Designing an antibody Fv against a DUF2442 domain-containing protein

Target, a DUF2442 domain-containing protein from the Terrabacteria group: MSSSIVHHPNSPPKATSARVSDEHLVVVLADGRELTVPLAWFDWLASAAPAQRVDLEIVEGGHGIWWPSLDDGLSVAGLMGVSEGD

Starting Fv: VH: EVQLVESGGGLVQPGGSLRLSCAASGFYFYLYNIHWVRKAPGKGLEWVARIVVMRGSTRYADSVKGRFTISADTSKNTAYLQMNSLRAEDTAVYYCSRTVFNDFYGIDYWGQGTLVTVSS VL: DIQMTQSPSSLSASVGDRVTITCRASQDISNALAWYQEKPGKAPKLLIYSASTLQSGVPSRFSGSRSGTDFTLTISSLQPEDFATYYCQQYYSKTFTFGQGTKVEIK

The predicted pose of the binder on its target:
């Protein structure tokens, strides 16, 4: 039996920073956690030139990560698997 | 509860225009991508357009590029599809739908659809 | 665009039958594939995402699998409410594409 206290904030999660390596996106969350995901999950990002991949900004108060030269981005809630309505 | 409600469909002549609306409620609208997907009589589903609500970034199917424009108004929690230069093959039920910003989880909610008929 | 080739276009089956529908992607799409059920006069309903993950509220008789670029939807024991049209859809790229659909009819 697993018994753990799960704390679900009422607001969407926020990032304070993010970085891109050759194989991963690493997102630092406001609550102190780091989220690491493979770049291969996102074709538009994985296929971009290295200079474009690292050219990112944290947007919308920490709720999004945007790549201006790629005209696309990611939601922090989406990366964590949080969806409203479930 | 999550809701997406389409409106603005109707009968229009070839070459005409219509604007569809998709009123959203029950979620933080700007954290999601909004898509339009259509189903023509006797045919399958066809993706039409997508907007990243947060930044206004858009993508279109080749079949509608230059004729259709997707937009969103976050103050009204509403997405729009402006359809110009309509053709008979644009006749379909048009569905508004959502994905999380990264599109990672498929389309989890669909509206009821609104019928567009392009006929002389 | 990534082409999704779905087969068969239609099939006839009886209640209780095992039904298999396949979908092939024109390139590697990882697990970024969803299956939808559509009934006349109703909006499509998400059944499976990430190739094999069952959406909340969907009966366990539905399952999905992947082998390379080949994806399969299986209904283990067909029920009367399962007579519908099924679509696969890739969401790997920024431009979504659907398979052409498979109509499952009563034999």
């Amino acid at each position: 039996m697993s018994s753990s206290i799960v704390h679900h904030p009422n607001s969407p999660p926020k990032a304070t920073s993010a970085r891109v390596s050759d194989e991963h996106l690493v997102v630092v969350l406001a609550d102190g956690r780091e989220l690491t995901v493979p770049l291969a999950w996102f074709d538009w990002l994985a296929s971009a030139a290295p200079a474009q991949r690292v050219d990112l900004e944290i947007v919308e108060g920490g709720h999004g990560i945007w790549w201006p030269s790629l005209d696309d981005g990611l939601s922090v809630a989406g990366l964590m698997g949080v969806s409203e309505g479930d | 509860e999550v809701q997406l409600v389409e409106s603005g469909g109707g009968l229009v002549q070839p070459g005409g225009s219509l604007r569809l609306s998709c009123a959203a409620s029950g979620f933080y609208f700007y954290l999601y991508n909004i898509h339009w997907v259509r189903k023509a009589p006797g045919k399958g589903l066809e993706w039409v357009a997508r907007i990243v609500v947060m930044r206004g970034s858009t993508r279109y199917a080749d079949s509608v590029k230059g004729r259709f424009t997707i937009s969103a108004d976050t103050s009204k929690n509403t997405a729009y599809l402006q359809m110009n230069s309509l053709r008979a093959e644009d006749t379909a039920v048009y569905y508004c739908s959502r994905t999380v910003f990264n599109d990672f989880y498929g389309i989890d909610y669909w509206g009821q659809g609104t019928l567009v008929t392009v006929s002389s | 665009d990534i082409q999704m080739t779905q087969s068969p276009s239609s099939l006839s089956a009886s209640v209780g039958d095992r039904v298999t529908i396949t979908c092939r992607a024109s390139q590697d799409i990882s697990n970024a594939l969803a299956w939808y059920q559509e009934k006349p006069g109703k909006a499509p309903k998400l059944l499976i995402y990430s190739a094999s993950t069952l959406q909340s509220g969907v009966p366990s008789r539905f399952s999905g699998s992947r082998s390379g670029t080949d994806f399969t939807l299986t209904i283990s024991s067909l029920q009367p409410e399962d007579f519908a049209t099924y679509y696969c859809q890739q969401y790997y790229s920024k431009t979504f594409t659907f398979g052409q659909g498979t109509k499952v009819e009563i034999k």

Binder residues carry H: for the heavy chain or L: for the light chain, and target residues have no prefix. Numbering is sequential along each chain. All structures are computed, and each binding outcome is a prediction from a modelled interface, not a measurement.

The site combines nonpolar surfaces around Pro12, Trp41, Trp66 and Leu74 with acidic residues, including Asp43, Asp71, Asp72 and Glu84. The heavy-chain loops cover most of it. Each mutant is built on and compared with the template, the best design so far.

H:F27R + H:R98Y + H:N102Y replaces a ring resting on Glu84, an arginine hydrogen-bonded to the Glu84 backbone, and an asparagine against Leu74 and Gly78. The mutations are predicted to make the binder less sticky, and the template stays. No reliable pose emerges, leaving the cause open.

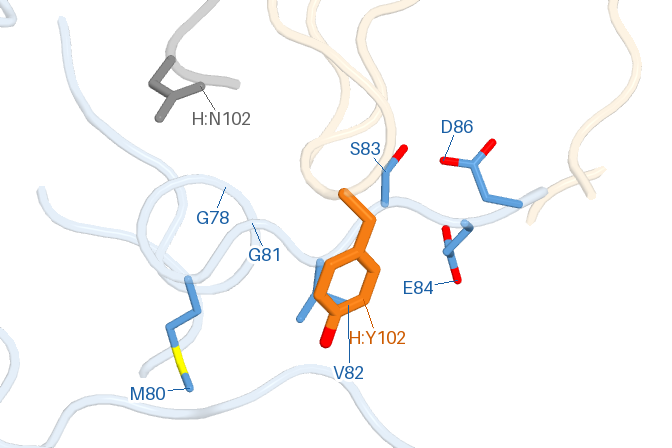
H:N102Y overlaid on the template's pose near Gly78 and Val82, with the old side chain gray, the new one orange and target residues blue. Here and below, any dashes link polar atoms that lie close in one sampled model; a bond that most other predictions lack is treated as absent in the text.

H:Y28W + H:R55V + H:F101L alters each heavy-chain CDR. H:Tyr28 lies against Pro12 and Glu84, H:Arg55 pairs with Glu57 and touches Trp66, and H:Phe101 covers Trp66 and Gly73 through Ser75. Predicted binding improves, and this mutant becomes the template. In a shifted pose, H:Trp28 also reaches Ser11, H:Val55 meets Val59 and Trp66, and H:Leu101 keeps Gly73 and Leu74. H:Arg50 gains a salt bridge to Asp71, while H:Tyr32 and H:Arg98 release the Glu84 backbone. A better nonpolar fit may contribute, but no mutation can be credited alone.

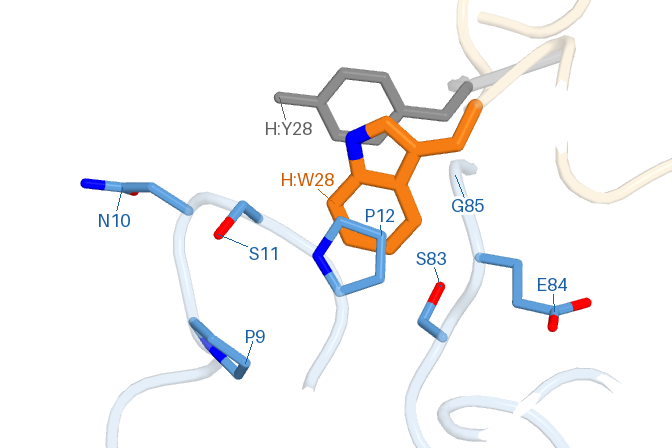
H:Y28W beside Ser11, Pro12 and Glu84.

In H:L31I + H:M54F + H:L101Y + H:Y109L, the outgoing H:Leu31 touches Pro12, His63 and Ser75, H:Met54 touches Val59, Glu60 and Gly64, and H:Leu101 touches Gly73 and Leu74. H:Tyr109 has no stable contact. The mutant is predicted to associate far less readily and is dropped. Bulky rings may fit poorly so near the target's glycine backbone, though there is no dependable pose to confirm it.

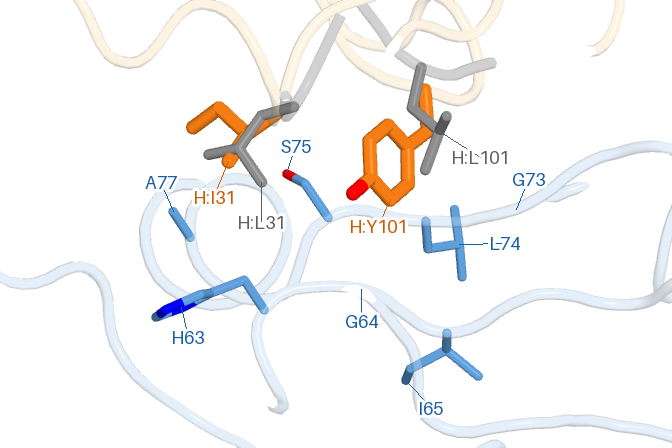
H:L101Y and H:L31I with His63, Gly73, Leu74 and Ser75.

H:W28Y + H:V100S + L:K94L changes the tryptophan on Ser11, Pro12 and Glu84, a valine grazing Glu84, and a lysine that lies against Asp71 and pairs with Asp72. By prediction, it may well bind as tightly as the template, which is kept. H:Tyr28 retains Pro12, H:Ser100 still grazes Glu84, and L:Leu94 loses the salt bridge. New hydrogen bonds from H:Asn102 to Ser75 may offset that loss.

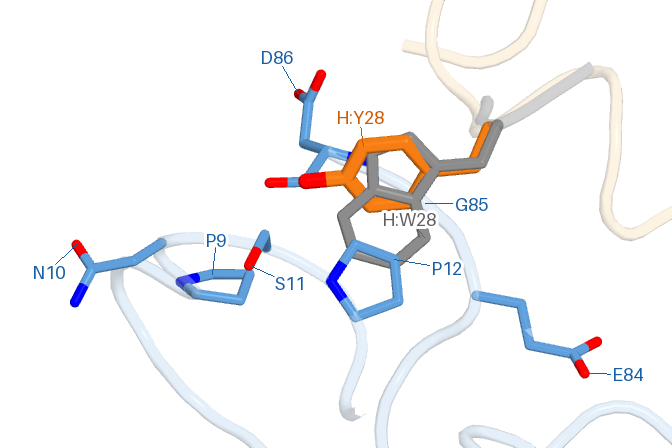
H:W28Y near Pro12, Glu84, Gly85 and Asp86.

H:Y30F + H:T99S + H:I107L removes a hydroxyl from the ring against Pro12, Glu60 and His63, and changes two CDR-H3 residues without stable target contacts. The binder is computed to be stickier, and all three mutations carry forward. H:Phe30 keeps the same neighbors and the other two remain disengaged, so the contacts do not explain the gain.

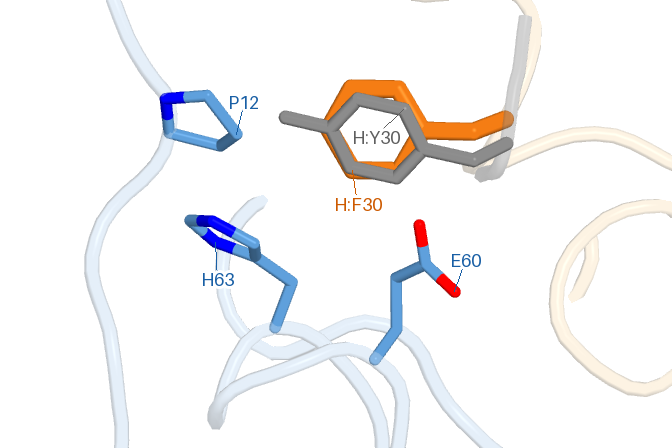
H:Y30F with Pro12, Glu60 and His63.

L:S30N replaces a CDR-L1 serine hydrogen-bonded to Asp43. Predicted binding holds, and the template is unchanged. The asparagine only brushes Asp43, suggesting that this bond contributes little.

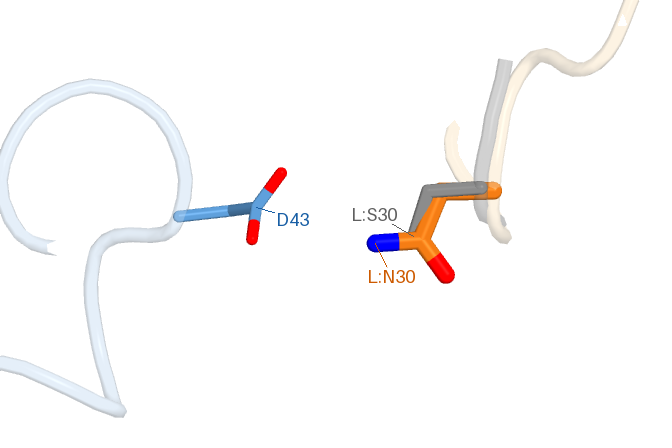
L:S30N beside Asp43.

H:F27I + H:R50E + H:M54F + H:V55W changes a ring grazing Glu84 and Gly85, the arginine paired with Asp71, the methionine on Val59, Glu60 and Gly64, and the valine on Val59 and Trp66. This mutant is expected to associate far less readily and is discarded. Its pose is uncertain. Glutamate could repel Asp71, and adjacent large rings could crowd the surface around Val59.

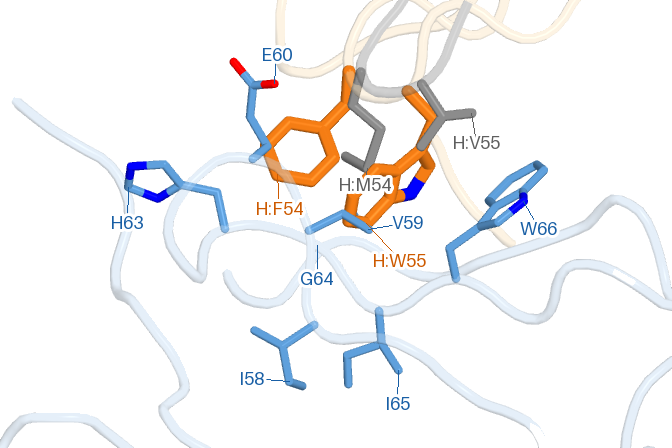
H:M54F and H:V55W overlaid on the template's pose near Val59, Glu60, Gly64 and Trp66.

H:F27M + H:F30I + H:N102S replaces the same grazing ring, the phenylalanine on Pro12, Glu60 and His63, and the asparagine on Leu74. As modelled, it may well bind as tightly as the template and is not adopted. H:Met27 skims Glu84, H:Ile30 keeps only Glu60, and H:Ser102 lightly touches Trp44 and Asp72 through Leu74. These positions seem to tolerate smaller side chains.

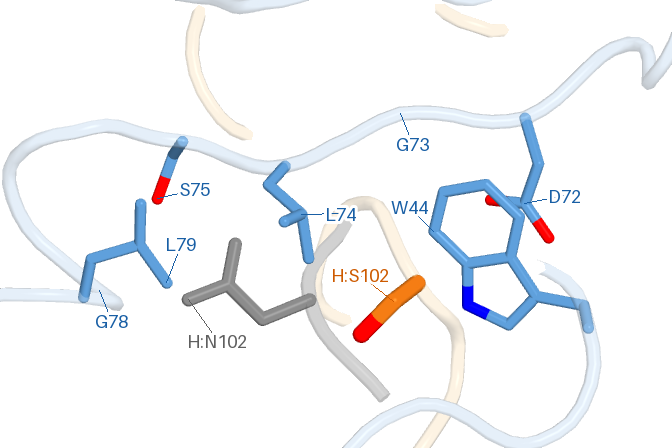
H:N102S near Trp44, Asp72, Gly73 and Leu74.

In H:W28Y + H:G56D + H:D103G, the outgoing tryptophan by now spans Pro9, Ser11, Pro12, Ala77 and Val82 through Glu84. H:Gly56 has no lasting contact, and H:Asp103 brushes Phe42. The binder is predicted to be about as sticky as before, so the template stands. H:Tyr28 covers less surface but hydrogen-bonds to the Asn10 backbone, and H:Arg98 regains the Glu84 backbone. Polar contacts may make up for lost packing.

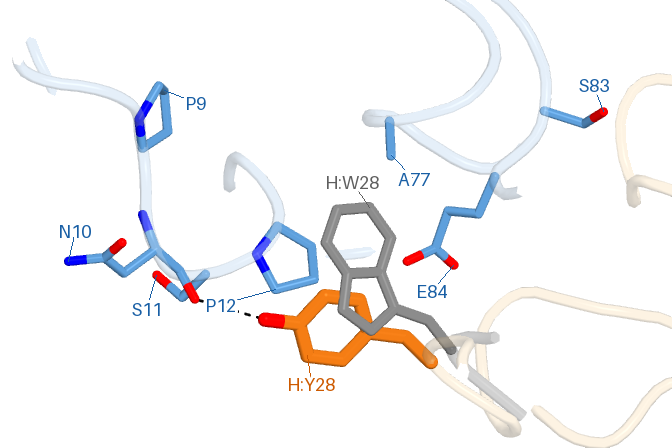
H:W28Y with Asn10, Pro12 and Glu84.

L:A32H enlarges a CDR-L1 alanine that has no stable target contact. Computed binding holds, and the template keeps alanine. The histidine just reaches Asp43, probably too lightly to matter.

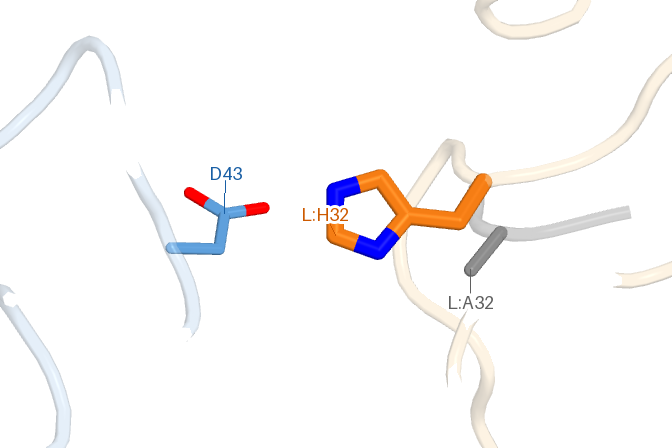
L:A32H near Asp43.

H:N33I replaces a CDR-H1 asparagine that also lacks a stable contact. The mutant is predicted to associate more readily and becomes the template. Isoleucine does not engage the target either. The gain belongs to this mutation, but its cause may be indirect, perhaps firmer packing among the binder's loops.

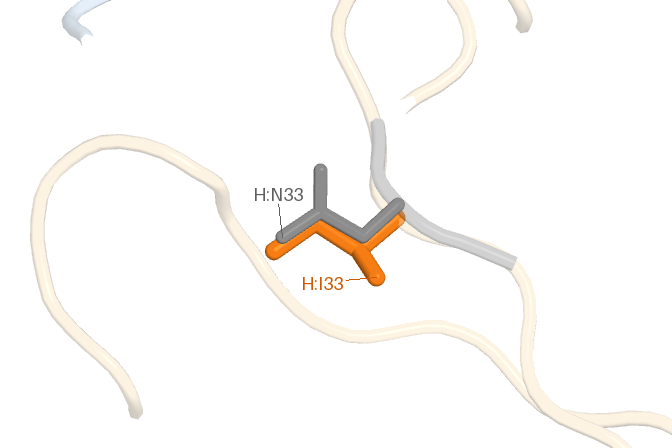
H:N33I, with no target residue close enough to draw.

H:Y105R + H:G106P + L:S30N + L:A32H changes four residues that make no lasting target contact in this template. By prediction, the mutant may well bind more tightly, and all four carry forward. H:Arg105 forms a salt bridge with Asp72 and a hydrogen bond to the Gly73 backbone. L:Asn30 bonds to Asp43, L:His32 grazes it, and H:Leu101 gains a backbone bond with Ser75. Arginine suits this acidic patch, and proline may stiffen CDR-H3 without touching the target. Each light-chain mutation was neutral alone on an earlier template, which points to the heavy-chain pair or a combined effect.

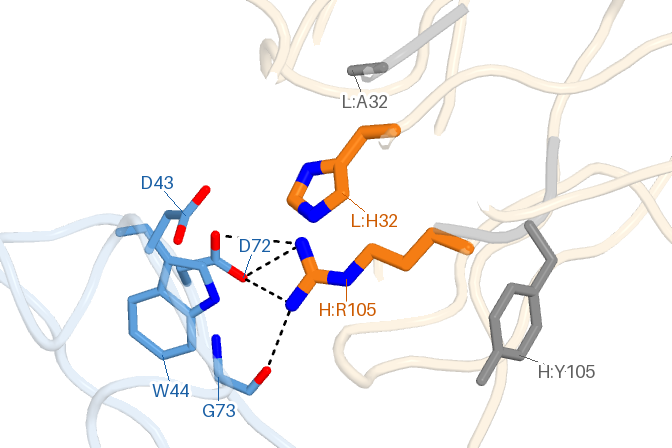
H:Y105R and L:A32H with Asp43, Trp44, Asp72 and Gly73.

H:F104G removes a CDR-H3 ring that currently has no firm contact. The binder is modelled as no more or less sticky, and phenylalanine stays. Glycine makes no contact either, while H:Arg50 pairs with Asp71 again. The ring appears dispensable in this template.

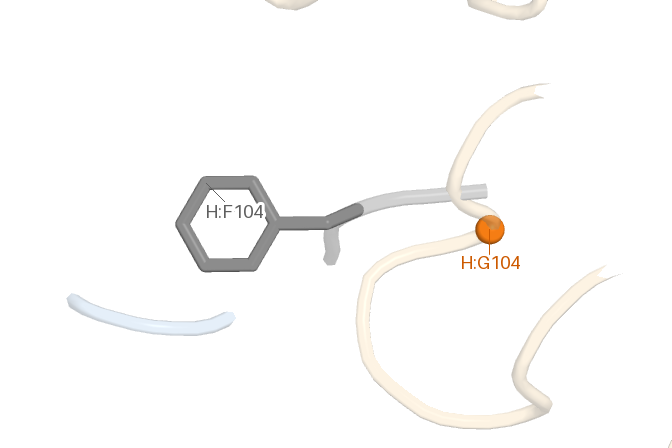
H:F104G with the old binder overlaid on the new pose and no target residue near enough to draw.

H:V100D puts a charge where valine brushes Ser75 and Gly78. Predicted binding improves, making this the template. The aspartate has no stable target contact, but H:Leu101 trades its backbone bond to Ser75 for packing, and H:Asn102 bonds to that backbone. A resettled loop may explain the gain, although H:Asp103 approaches the like-charged Asp72 and some packing on Val59 and His63 is lost.

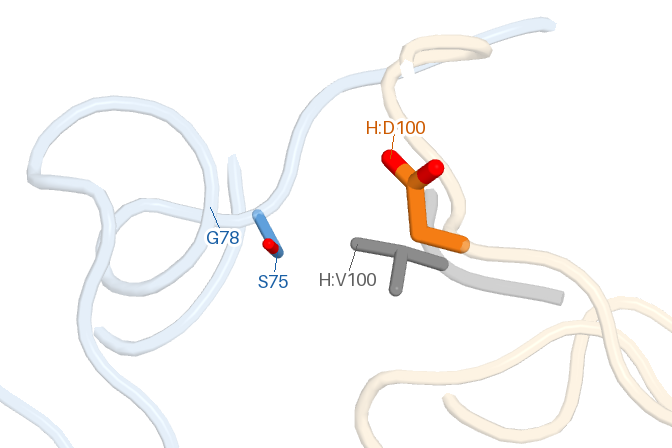
H:V100D near Ser75 and Gly78.

H:S57W + H:N102I + L:K94R changes three polar residues. H:Ser57 touches Trp66 and bonds to Asp71, while H:Asn102 touches Leu74 and Gly78 and bonds to Ser75. L:Lys94 bonds to the Leu70 backbone and pairs with Asp72. The mutant is predicted to associate far less readily and is dropped. The pose shifts, leaving H:Trp57 on Trp66, H:Ile102 on Gly78 and L:Arg94 disengaged. Losing these polar bonds together is a likely cause.

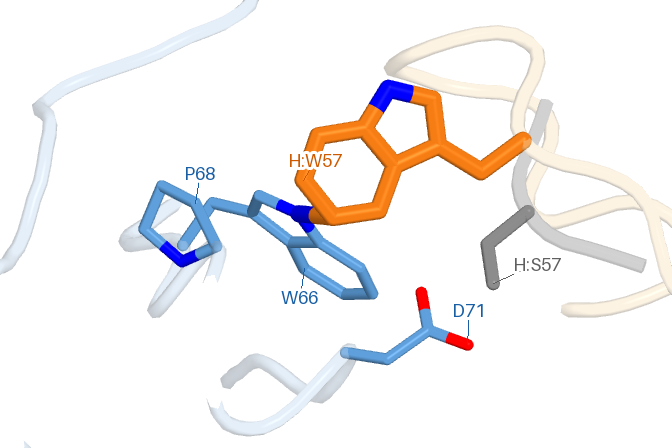
H:S57W beside Trp66, Pro68 and Asp71.

The best design carries H:Y28W + H:Y30F + H:N33I + H:R55V + H:T99S + H:V100D + H:F101L + H:Y105R + H:G106P + H:I107L + L:S30N + L:A32H. It is predicted to bind far better than the starting Fv, with a confidently modelled interface.

Its sequence: VH: EVQLVESGGGLVQPGGSLRLSCAASGFWFFLYIIHWVRKAPGKGLEWVARIVVMVGSTRYADSVKGRFTISADTSKNTAYLQMNSLRAEDTAVYYCSRSDLNDFRPLDYWGQGTLVTVSS VL: DIQMTQSPSSLSASVGDRVTITCRASQDINNHLAWYQEKPGKAPKLLIYSASTLQSGVPSRFSGSRSGTDFTLTISSLQPEDFATYYCQQYYSKTFTFGQGTKVEIK

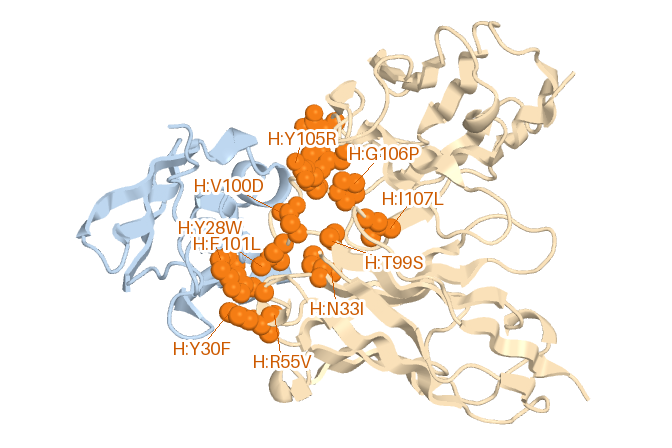
The final complex, with the target pale blue, the binder pale orange and side chains that differ from the start as orange spheres.

The predictions favor an aromatic residue at H:28 against Pro12 and Glu84, either tryptophan or tyrosine, with nonpolar H:Phe30 and H:Leu31 alongside. They favor moderate nonpolar side chains along the target's strands: H:Met54 by Gly64, H:Val52 and H:Val55 on Trp66, and H:Leu101 on Gly73 through Ser75. Polar partners complete the interface, with H:Ser57 and H:Arg59 at Asp71, L:Lys94 at Asp72, and H:Asn102 at Ser75. H:Ile33 and H:Asp100 each help without stable target contact. H:Arg105 and H:Pro106 belong to a favored combination, though the arginine's salt bridge does not persist in the final model.

The predictions disfavor combinations that add bulky rings at H:54, H:55 or H:57, put tyrosine at H:101, place an acid at H:50 opposite Asp71, or put a large hydrophobic residue at H:102. These cautions all come from grouped mutations, so each individual penalty remains uncertain.